Student: What is the target, and where is its site?

Tutor: It is allantoicase from Pseudomonadota, an enzyme of purine breakdown. The site combines a helical stretch with neighbouring strands and loops.

Student: Here is the target sequence: MVAALNGGRSIACSDEHYGSMSNILNPGRGVNMGDGWETARRRTPGNDWVIVALGHKGEVEKVIVDTLHFKGNYPDSCSIQGAFVKGGTDSQIETQSLFWRELLPSQKLTMHAEHEFAEQIKAIGPITHIRLNVFPDGGVSRLRVLGKVSR

And here is the starting design, a 63-residue minibinder: QIPLKFPIDEDGFTKEELEALRRLSDDQKRNLQSYYDKLKANGASEEEFQQEVRAALRAFLAQ

Predicted structure:
Amino acid sequence: MVAALNGGRSIACSDEHYGSMSNILNPGRGVNMGDGWETARRRTPGNDWVIVALGHKGEVEKVIVDTLHFKGNYPDSCSIQGAFVKGGTDSQIETQSLFWRELLPSQKLTMHAEHEFAEQIKAIGPITHIRLNVFPDGGVSRLRVLGKVSR
Amino acid sequence: QIPLKFPIDEDGFTKEELEALRRLSDDQKRNLQSYYDKLKANGASEEEFQQEVRAALRAFLAQ
Repeated sequence: MVAALNGGRSIACSDEHYGSMSNILNPGRGVNMGDGWETARRRTPGNDWVIVALGHKGEVEKVIVDTLHFKGNYPDSCSIQGAFVKGGTDSQIETQSLFWRELLPSQKLTMHAEHEFAEQIKAIGPITHIRLNVFPDGGVSRLRVLGKVSR
Repeated sequence: QIPLKFPIDEDGFTKEELEALRRLSDDQKRNLQSYYDKLKANGASEEEFQQEVRAALRAFLAQ
């Protein structure tokens, strides 16, 4: 049985200059750019990211990355890492996320659209947290994580 | 490919930890570079960076 796993919270991000990381977990599609997560254009090497504590531990089967409203300022691509986190502060979890396993390999994004990924999802077992990486920067309206709830 | 600009003191890591570092993807290397840059901007020493990386890697490997 497939269920929504993303009823949790955003716990850390690289940047949220133009739009809060918490917005990507809001119900429904975004009403405008301000109702999404948007980072400043990067001036240094690297990428932007957000860490989400899932609402349920589970095995991810599908992810939706929605760039609605982001027409010139959407990320070029994204990837997702995931882990089963047994404890720690949000700061410790942020540092650990550097080493988390690949859940979704790099995927091209386009403007103003929902992007559904299922066959690309790696079977990494039950997880509690994900790190969404966007390259190099930009806006994401919504993130959905679907799968089988695990104990 | 972004070259790595952060020091890793291999003598401070176990064999398992070094193997994990060897397996890092290009994206993970970029993540470490960004983390290093963030710590240095906040005034962290090189020793503090090494300690944080070891602690995070050890915690990750223990789960």

Tutor: None of these binders has been made or assayed, so all structures and outcomes are predictions.

Student: What comes of swapping leucine 57 to lysine, in the binder's third helix?

Tutor: Predicted affinity falls. Neither the starting design nor this variant can be placed reliably on the target, so contacts cannot explain why. The starting design remains the running best.

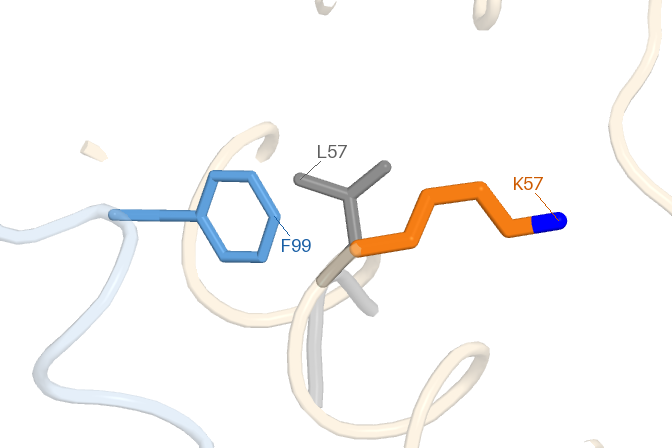
Leucine 57 to lysine is shown near target Phe99, with the old side chain gray, the new one orange and the target blue. Dashes in these pictures mark polar contacts in a single prediction; the description keeps to bonds found in a majority of the models.

Student: What about aspartate 27 to phenylalanine and glutamine 28 to lysine, both in the second helix?

Tutor: The modelled interface improves, and this becomes the running best. The binder now has a credible position, with its Phe27 resting on the target's strand residues Asn133 and Phe135, and its Lys28 grazing target Gln81, Leu98 and Trp100. An aromatic ring plausibly suits that patch better than a carboxylate, which is costly to bury, but the two swaps share the credit.

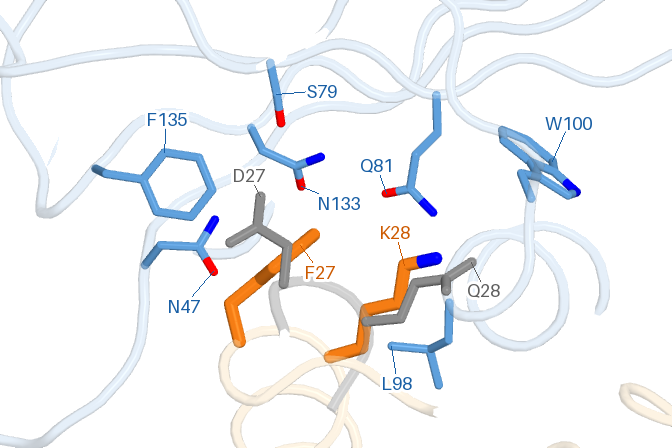
Aspartate 27 to phenylalanine and glutamine 28 to lysine are shown with target Gln81, Leu98, Trp100, Asn133 and Phe135.

Student: And leucine 24 to phenylalanine in a loop, with lysine 38 to tyrosine in the second helix?

Tutor: The pair is predicted to destabilize the complex greatly, and is dropped. In the running best, binder Leu24 lies against target Phe99, and binder Lys38 forms a salt bridge with target Glu94. The variant has no dependable placement. Tyrosine cannot supply that charge, and phenylalanine may crowd the loop.

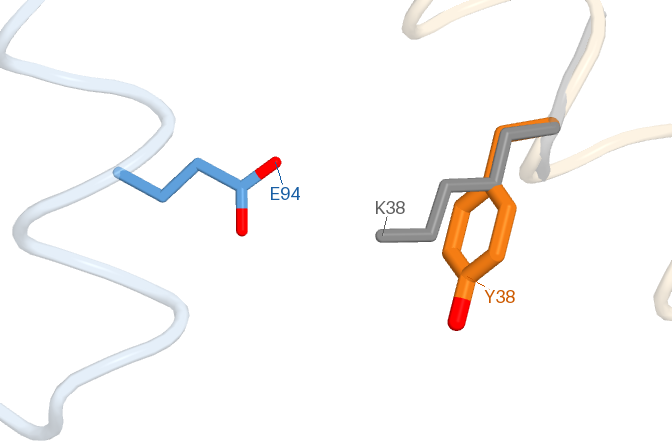
Lysine 38 to tyrosine is overlaid on the earlier pose beside target Glu94.

Student: How does leucine 21 to proline, in the first helix, fare with glutamate 52 to lysine, in the third?

Tutor: Predicted affinity falls, so neither is kept. Beforehand, binder Leu21 leans on target Phe99 and binder Glu52 just reaches target Thr95; afterwards, the binder's position is uncertain. Proline may disturb the helix, though the charge reversal could also contribute.

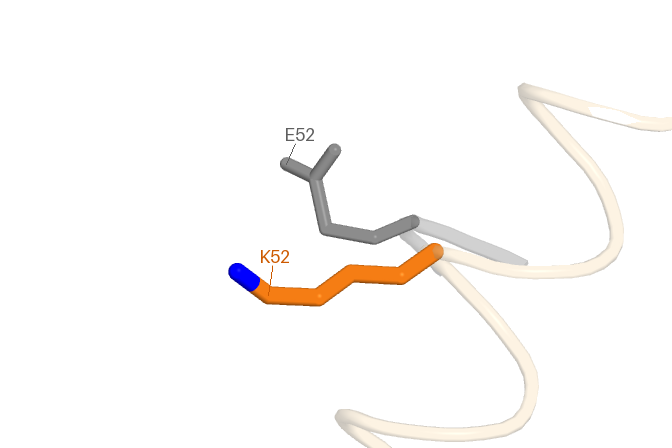
Glutamate 52 to lysine is shown with no target residue near enough to draw.

Student: What does lysine 28 to glutamate do alone?

Tutor: The modelled interface deteriorates, and lysine stays. It only skims target Gln81, Leu98 and Trp100, yet with glutamate there is no convincing binding arrangement. Negative charge may be unwelcome here, although such light contacts do not show why.

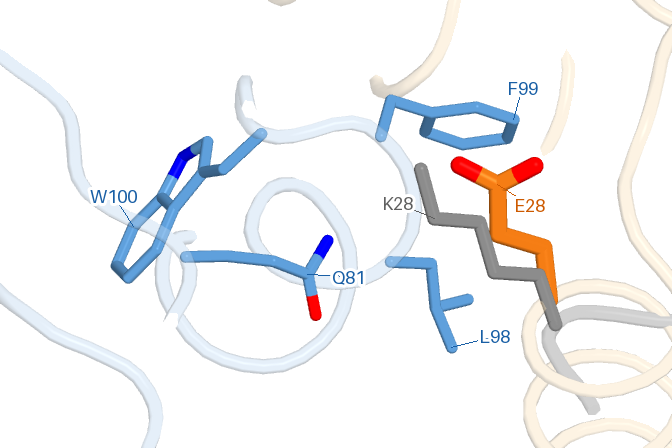
Lysine 28 to glutamate is overlaid on the earlier pose near target Gln81, Leu98, Phe99 and Trp100.

Student: What about tyrosine 35 to lysine with lysine 38 to arginine, along the second helix?

Tutor: Predicted affinity rises sharply, giving a new running best. Binder Tyr35 rests on target Thr95 and hydrogen-bonds to it. Its replacement, Lys35, keeps a bond to Thr95, adds bonds to the side chain and backbone of target Ser91, and lies against target Glu94 in a salt bridge. Binder Arg38 preserves the existing bridge to Glu94.

Elsewhere, binder Phe27 gains contact with target Gln81 and Leu98, and binder Lys28 with target Phe99. The richer polar network is a likely reason for the gain, though this round does not separate the swaps.

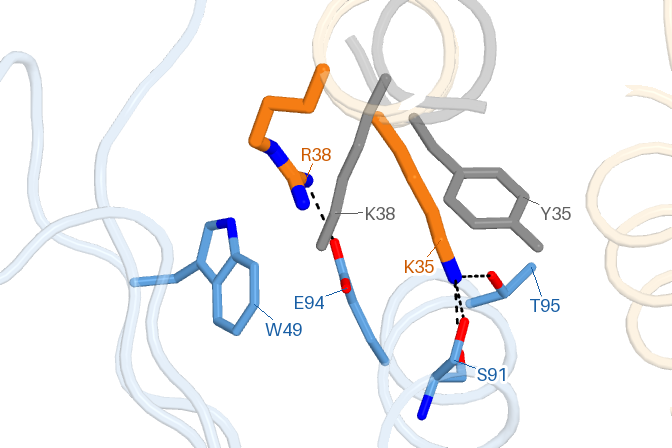
Tyrosine 35 to lysine and lysine 38 to arginine are shown with target Trp49, Ser91, Glu94 and Thr95.

Student: And asparagine 31 to valine in the second helix, with alanine 56 to lysine in the third?

Tutor: The modelled interface deteriorates badly, and both are discarded. Binder Asn31 hydrogen-bonds to target Asn47 and Arg131 and touches Leu98, while binder Ala56 nestles against target Thr95, Gln96 and Phe99. Valine's side chain cannot make those bonds, and lysine probably needs too much room. The variant finds no reliable position.

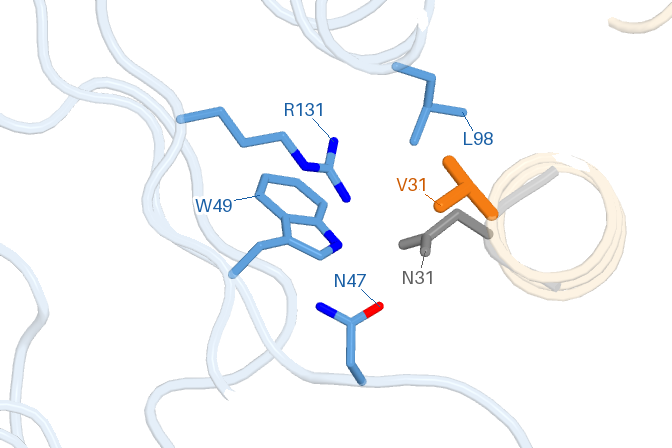
Asparagine 31 to valine is overlaid on the earlier pose among target Asn47, Trp49, Leu98 and Arg131.

Student: What follows from phenylalanine 27 to leucine and lysine 28 to threonine?

Tutor: A steep fall in predicted affinity, so the running best stands. Binder Phe27 spans target Gln81, Leu98, Asn133 and Phe135, whereas leucine reaches only Phe135. Binder Lys28 lies along target Leu98 and Phe99, whereas threonine merely brushes Leu98. The smaller side chains seem to cover too little surface.

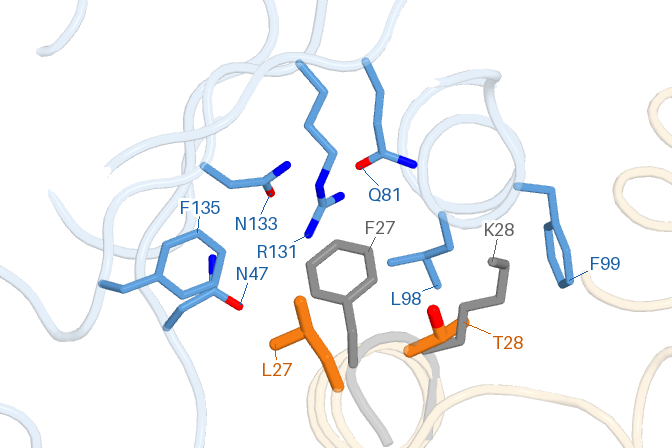
Phenylalanine 27 to leucine and lysine 28 to threonine are shown with target Gln81, Leu98, Phe99, Asn133 and Phe135.

Student: How about glutamate 52 to alanine by itself?

Tutor: That swap is predicted to destabilize the complex severely, and is not kept. In the running best, binder Glu52 hydrogen-bonds to target Ser91 and Thr95 and sits against Ser91 and Gln92. Alanine hardly reaches Thr95. Packing also shifts, with target Phe99 gaining binder Leu21 but losing binder Lys28. This lone swap shows that Glu52 matters, probably through its reach and its ability to accept hydrogen bonds.

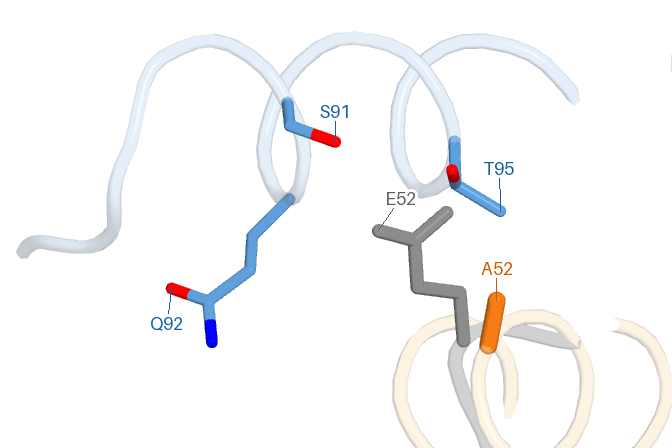
Glutamate 52 to alanine is shown with target Ser91, Gln92 and Thr95.

Student: And asparagine 31 to histidine with alanine 56 to glutamine?

Tutor: Predicted affinity falls a long way, and the pair is set aside. With no trustworthy pose, nothing clearly replaces binder Asn31's bonds to target Asn47 and Arg131, or binder Ala56's close fit against the target helix. Both replacements are larger, so crowding is plausible, but either could be responsible.

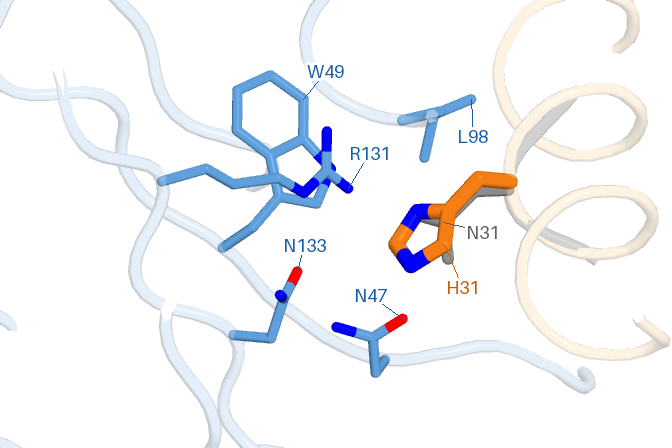
Asparagine 31 to histidine is overlaid on the earlier pose among target Asn47, Trp49, Leu98, Arg131 and Asn133.

Student: What about proline 3 to arginine, in the loop near the binder's amino terminus?

Tutor: It is predicted to stabilize the complex, and joins the running best. Neither residue has a lasting contact with the target. Binder Phe27 even loses touch with target Gln81 and Leu98, and binder Lys28 with target Phe99, so the contacts do not explain the gain.

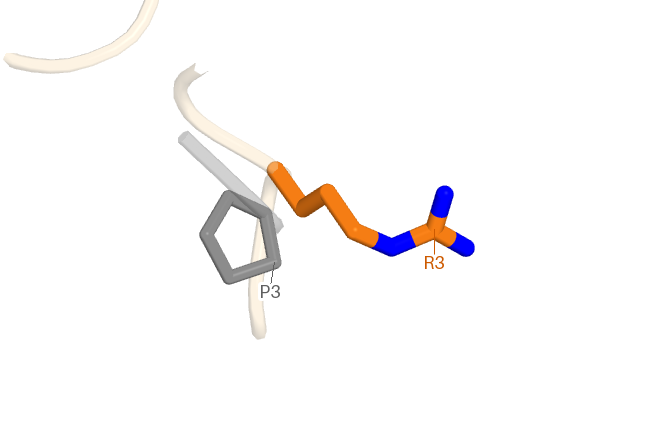
Proline 3 to arginine is shown with no target residue near enough to draw.

Student: How does leucine 24 to phenylalanine fare alongside arginine 30 to tyrosine, in the second helix?

Tutor: The modelled interface deteriorates greatly, so neither carries forward. Binder Leu24 meets target Phe99 and binder Arg30 meets target Pro45, but the variant cannot be placed with confidence. Both rounds containing Phe24 go poorly, which suggests the ring fits badly there, though it never appears alone.

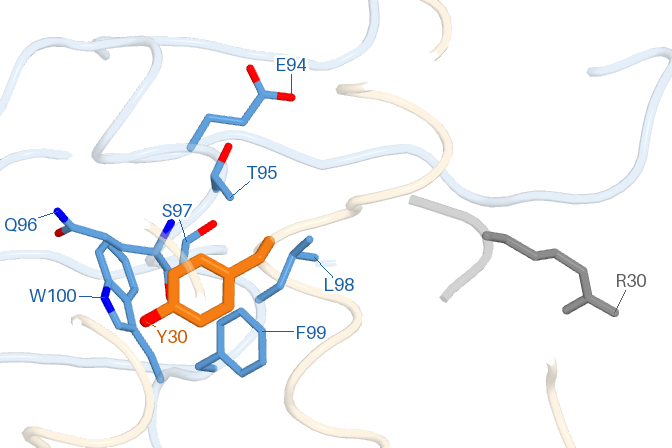
Arginine 30 to tyrosine is overlaid on the earlier pose, with target residues Glu94 through Trp100.

Student: And leucine 57 to alanine?

Tutor: Predicted affinity falls, and leucine is retained. Both side chains touch target Phe99, while binder Phe27 trades target Asn133 for Asn47. A methyl group presumably buries less of the Phe99 ring, or supports the binder's fold less well.

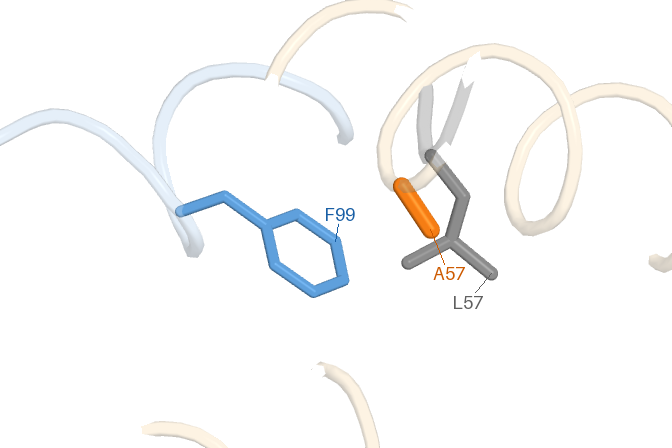
Leucine 57 to alanine is shown beside target Phe99.

Student: What happens with lysine 28 to glutamine and lysine 35 to tyrosine?

Tutor: Together they are predicted to destabilize the complex strongly, leaving the running best unchanged. Binder Gln28 only grazes target Leu98, Phe99 and Trp100. Binder Tyr35 lies on target Thr95 and Leu98, without lysine's hydrogen bonds or salt bridge. The binder also shifts, and its Arg30, Asn31 and Leu32 lose their links to target Pro45, Asn47 and Leu98, respectively. The lysines may therefore help set its position.

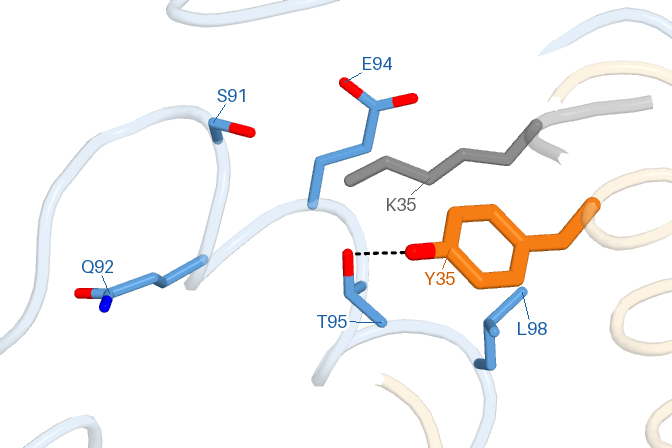
Lysine 35 to tyrosine is shown with target Ser91, Gln92, Glu94, Thr95 and Leu98.

Student: What about glutamate 52 to glutamine and phenylalanine 60 to asparagine, both in the third helix?

Tutor: Predicted affinity falls sharply, and both are dropped. Binder Gln52 loses the hydrogen bonds to target Ser91 and Thr95, and binder Lys35 loses one to Ser91. Binder Asn60 still touches target Phe99 and adds a bond to the backbone of target Gln96, while binder Gln63 bonds to the backbone of target Phe84. These additions apparently cannot offset losing the carboxylate, the aromatic ring, or both.

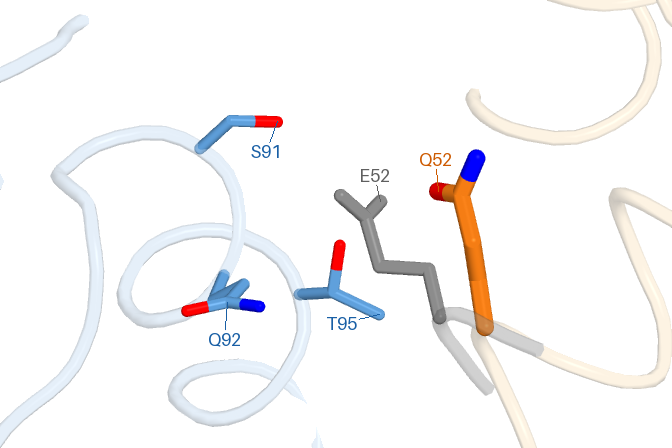
Glutamate 52 to glutamine is shown with target Ser91, Gln92 and Thr95.

Student: And lysine 35 to arginine, with valine 53 to serine in the third helix?

Tutor: The modelled interface deteriorates severely, so the running best holds. The variant has no settled pose. Arginine keeps the charge, but its broad tip may not fit among target Ser91, Glu94 and Thr95 as lysine's does. Binder Val53 scarcely meets target Thr95, so any harm from serine might come through the binder's own fold.

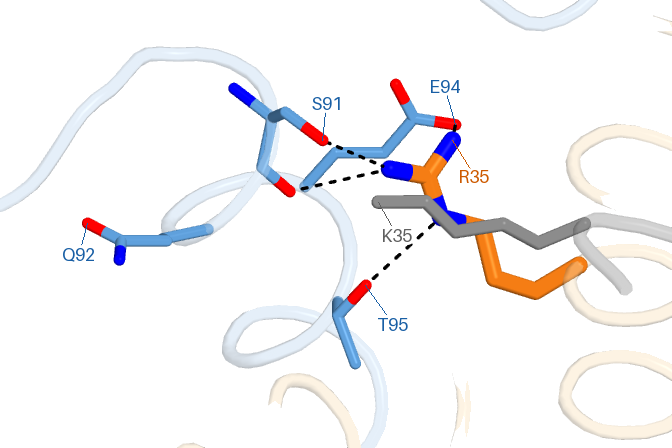
Lysine 35 to arginine is shown with target Ser91, Gln92, Glu94 and Thr95.

Student: How do arginine 30 to methionine and lysine 35 to tyrosine fare?

Tutor: Predicted affinity falls, and neither is adopted. Binder Met30 keeps contact with target Pro45 and adds Gly46. Here binder Tyr35 does hydrogen-bond to target Ser91 and Thr95, but it touches Glu94 without a salt bridge, and binder Glu52 loses its hold on target Ser91 and Gln92. Hydrogen bonding alone seems an incomplete substitute for lysine.

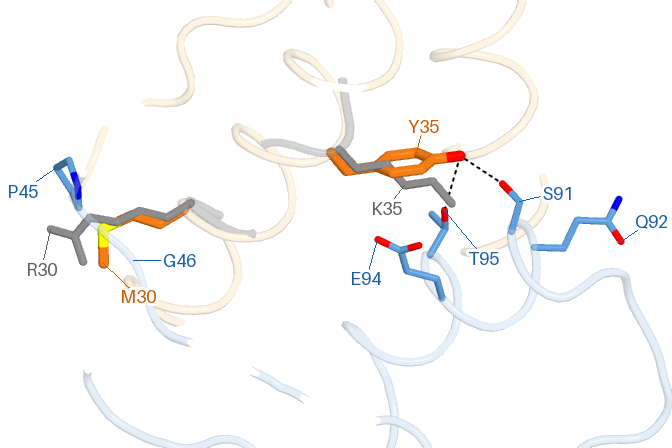
Arginine 30 to methionine and lysine 35 to tyrosine are shown with target Pro45, Gly46, Ser91, Glu94 and Thr95.

Student: What about lysine 35 to glutamate with leucine 57 to phenylalanine?

Tutor: This pair is predicted to destabilize the complex greatly, and is discarded. No clear binding arrangement remains. Glutamate would probably repel target Glu94, lysine's salt-bridge partner, and a ring at binder position 57 may be too bulky where leucine meets target Phe99.

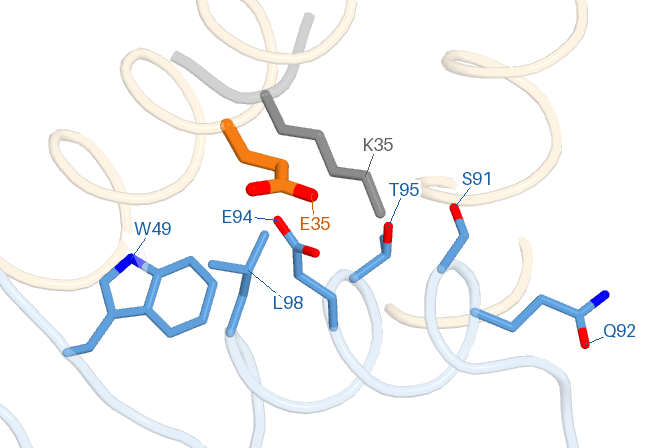
Lysine 35 to glutamate is shown with target Trp49, Ser91, Glu94, Thr95 and Leu98.

Student: And lysine 28 to glutamine with glutamate 52 to lysine?

Tutor: Predicted affinity falls steeply, so neither is kept. Binder Gln28 exchanges packing against target Leu98 for a hydrogen bond to its backbone. Binder Lys52 only brushes target Ser91 and Thr95, and binder Lys35 loses its bonds to Ser91. Directing a second positive charge at that spot plausibly disrupts the network.

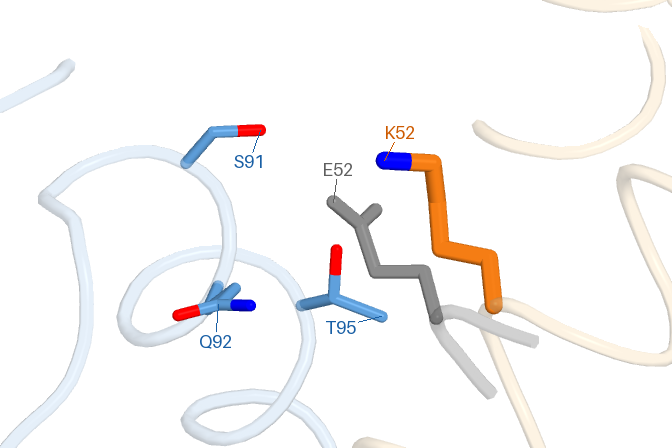
Glutamate 52 to lysine is shown with target Ser91, Gln92 and Thr95.

Student: Which design is best overall?

Tutor: The one carrying proline 3 to arginine, aspartate 27 to phenylalanine, glutamine 28 to lysine, tyrosine 35 to lysine and lysine 38 to arginine. Its predicted affinity is far above the starting design's, and its interface is modelled with confidence. Its sequence is: QIRLKFPIDEDGFTKEELEALRRLSDFKKRNLQSKYDRLKANGASEEEFQQEVRAALRAFLAQ

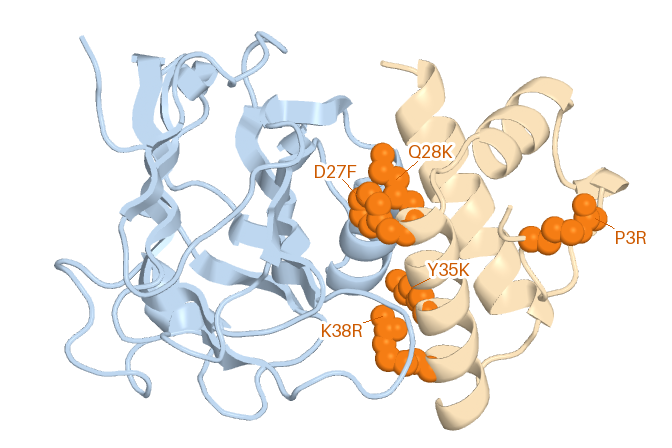
The final complex is shown with the target pale blue, the binder pale orange and side chains that differ from the start as orange spheres.

Student: So what does this target want from a binder?

Tutor: The predictions favor a charged network around target Ser91, Glu94 and Thr95. That means lysine at binder position 35, a positive side chain at 38 and glutamate at 52.

They also favor nonpolar cover for target Phe99, supplied by binder Leu21, Leu24, Leu57, Phe60 and the small Ala56, while binder Lys28 and Leu32 cover target Leu98. Toward the strands and loops, they favor an aromatic ring at binder position 27 against target Asn133 and Phe135, and a compact amide at 31 bonding to target Asn47 and Arg131.

Single swaps argue against alanine at binder position 52, glutamate at 28, and alanine or lysine at 57. Paired swaps argue, less directly, against replacing binder Lys35 or Asn31, shrinking position 27, enlarging 24 or 56, and putting proline at 21.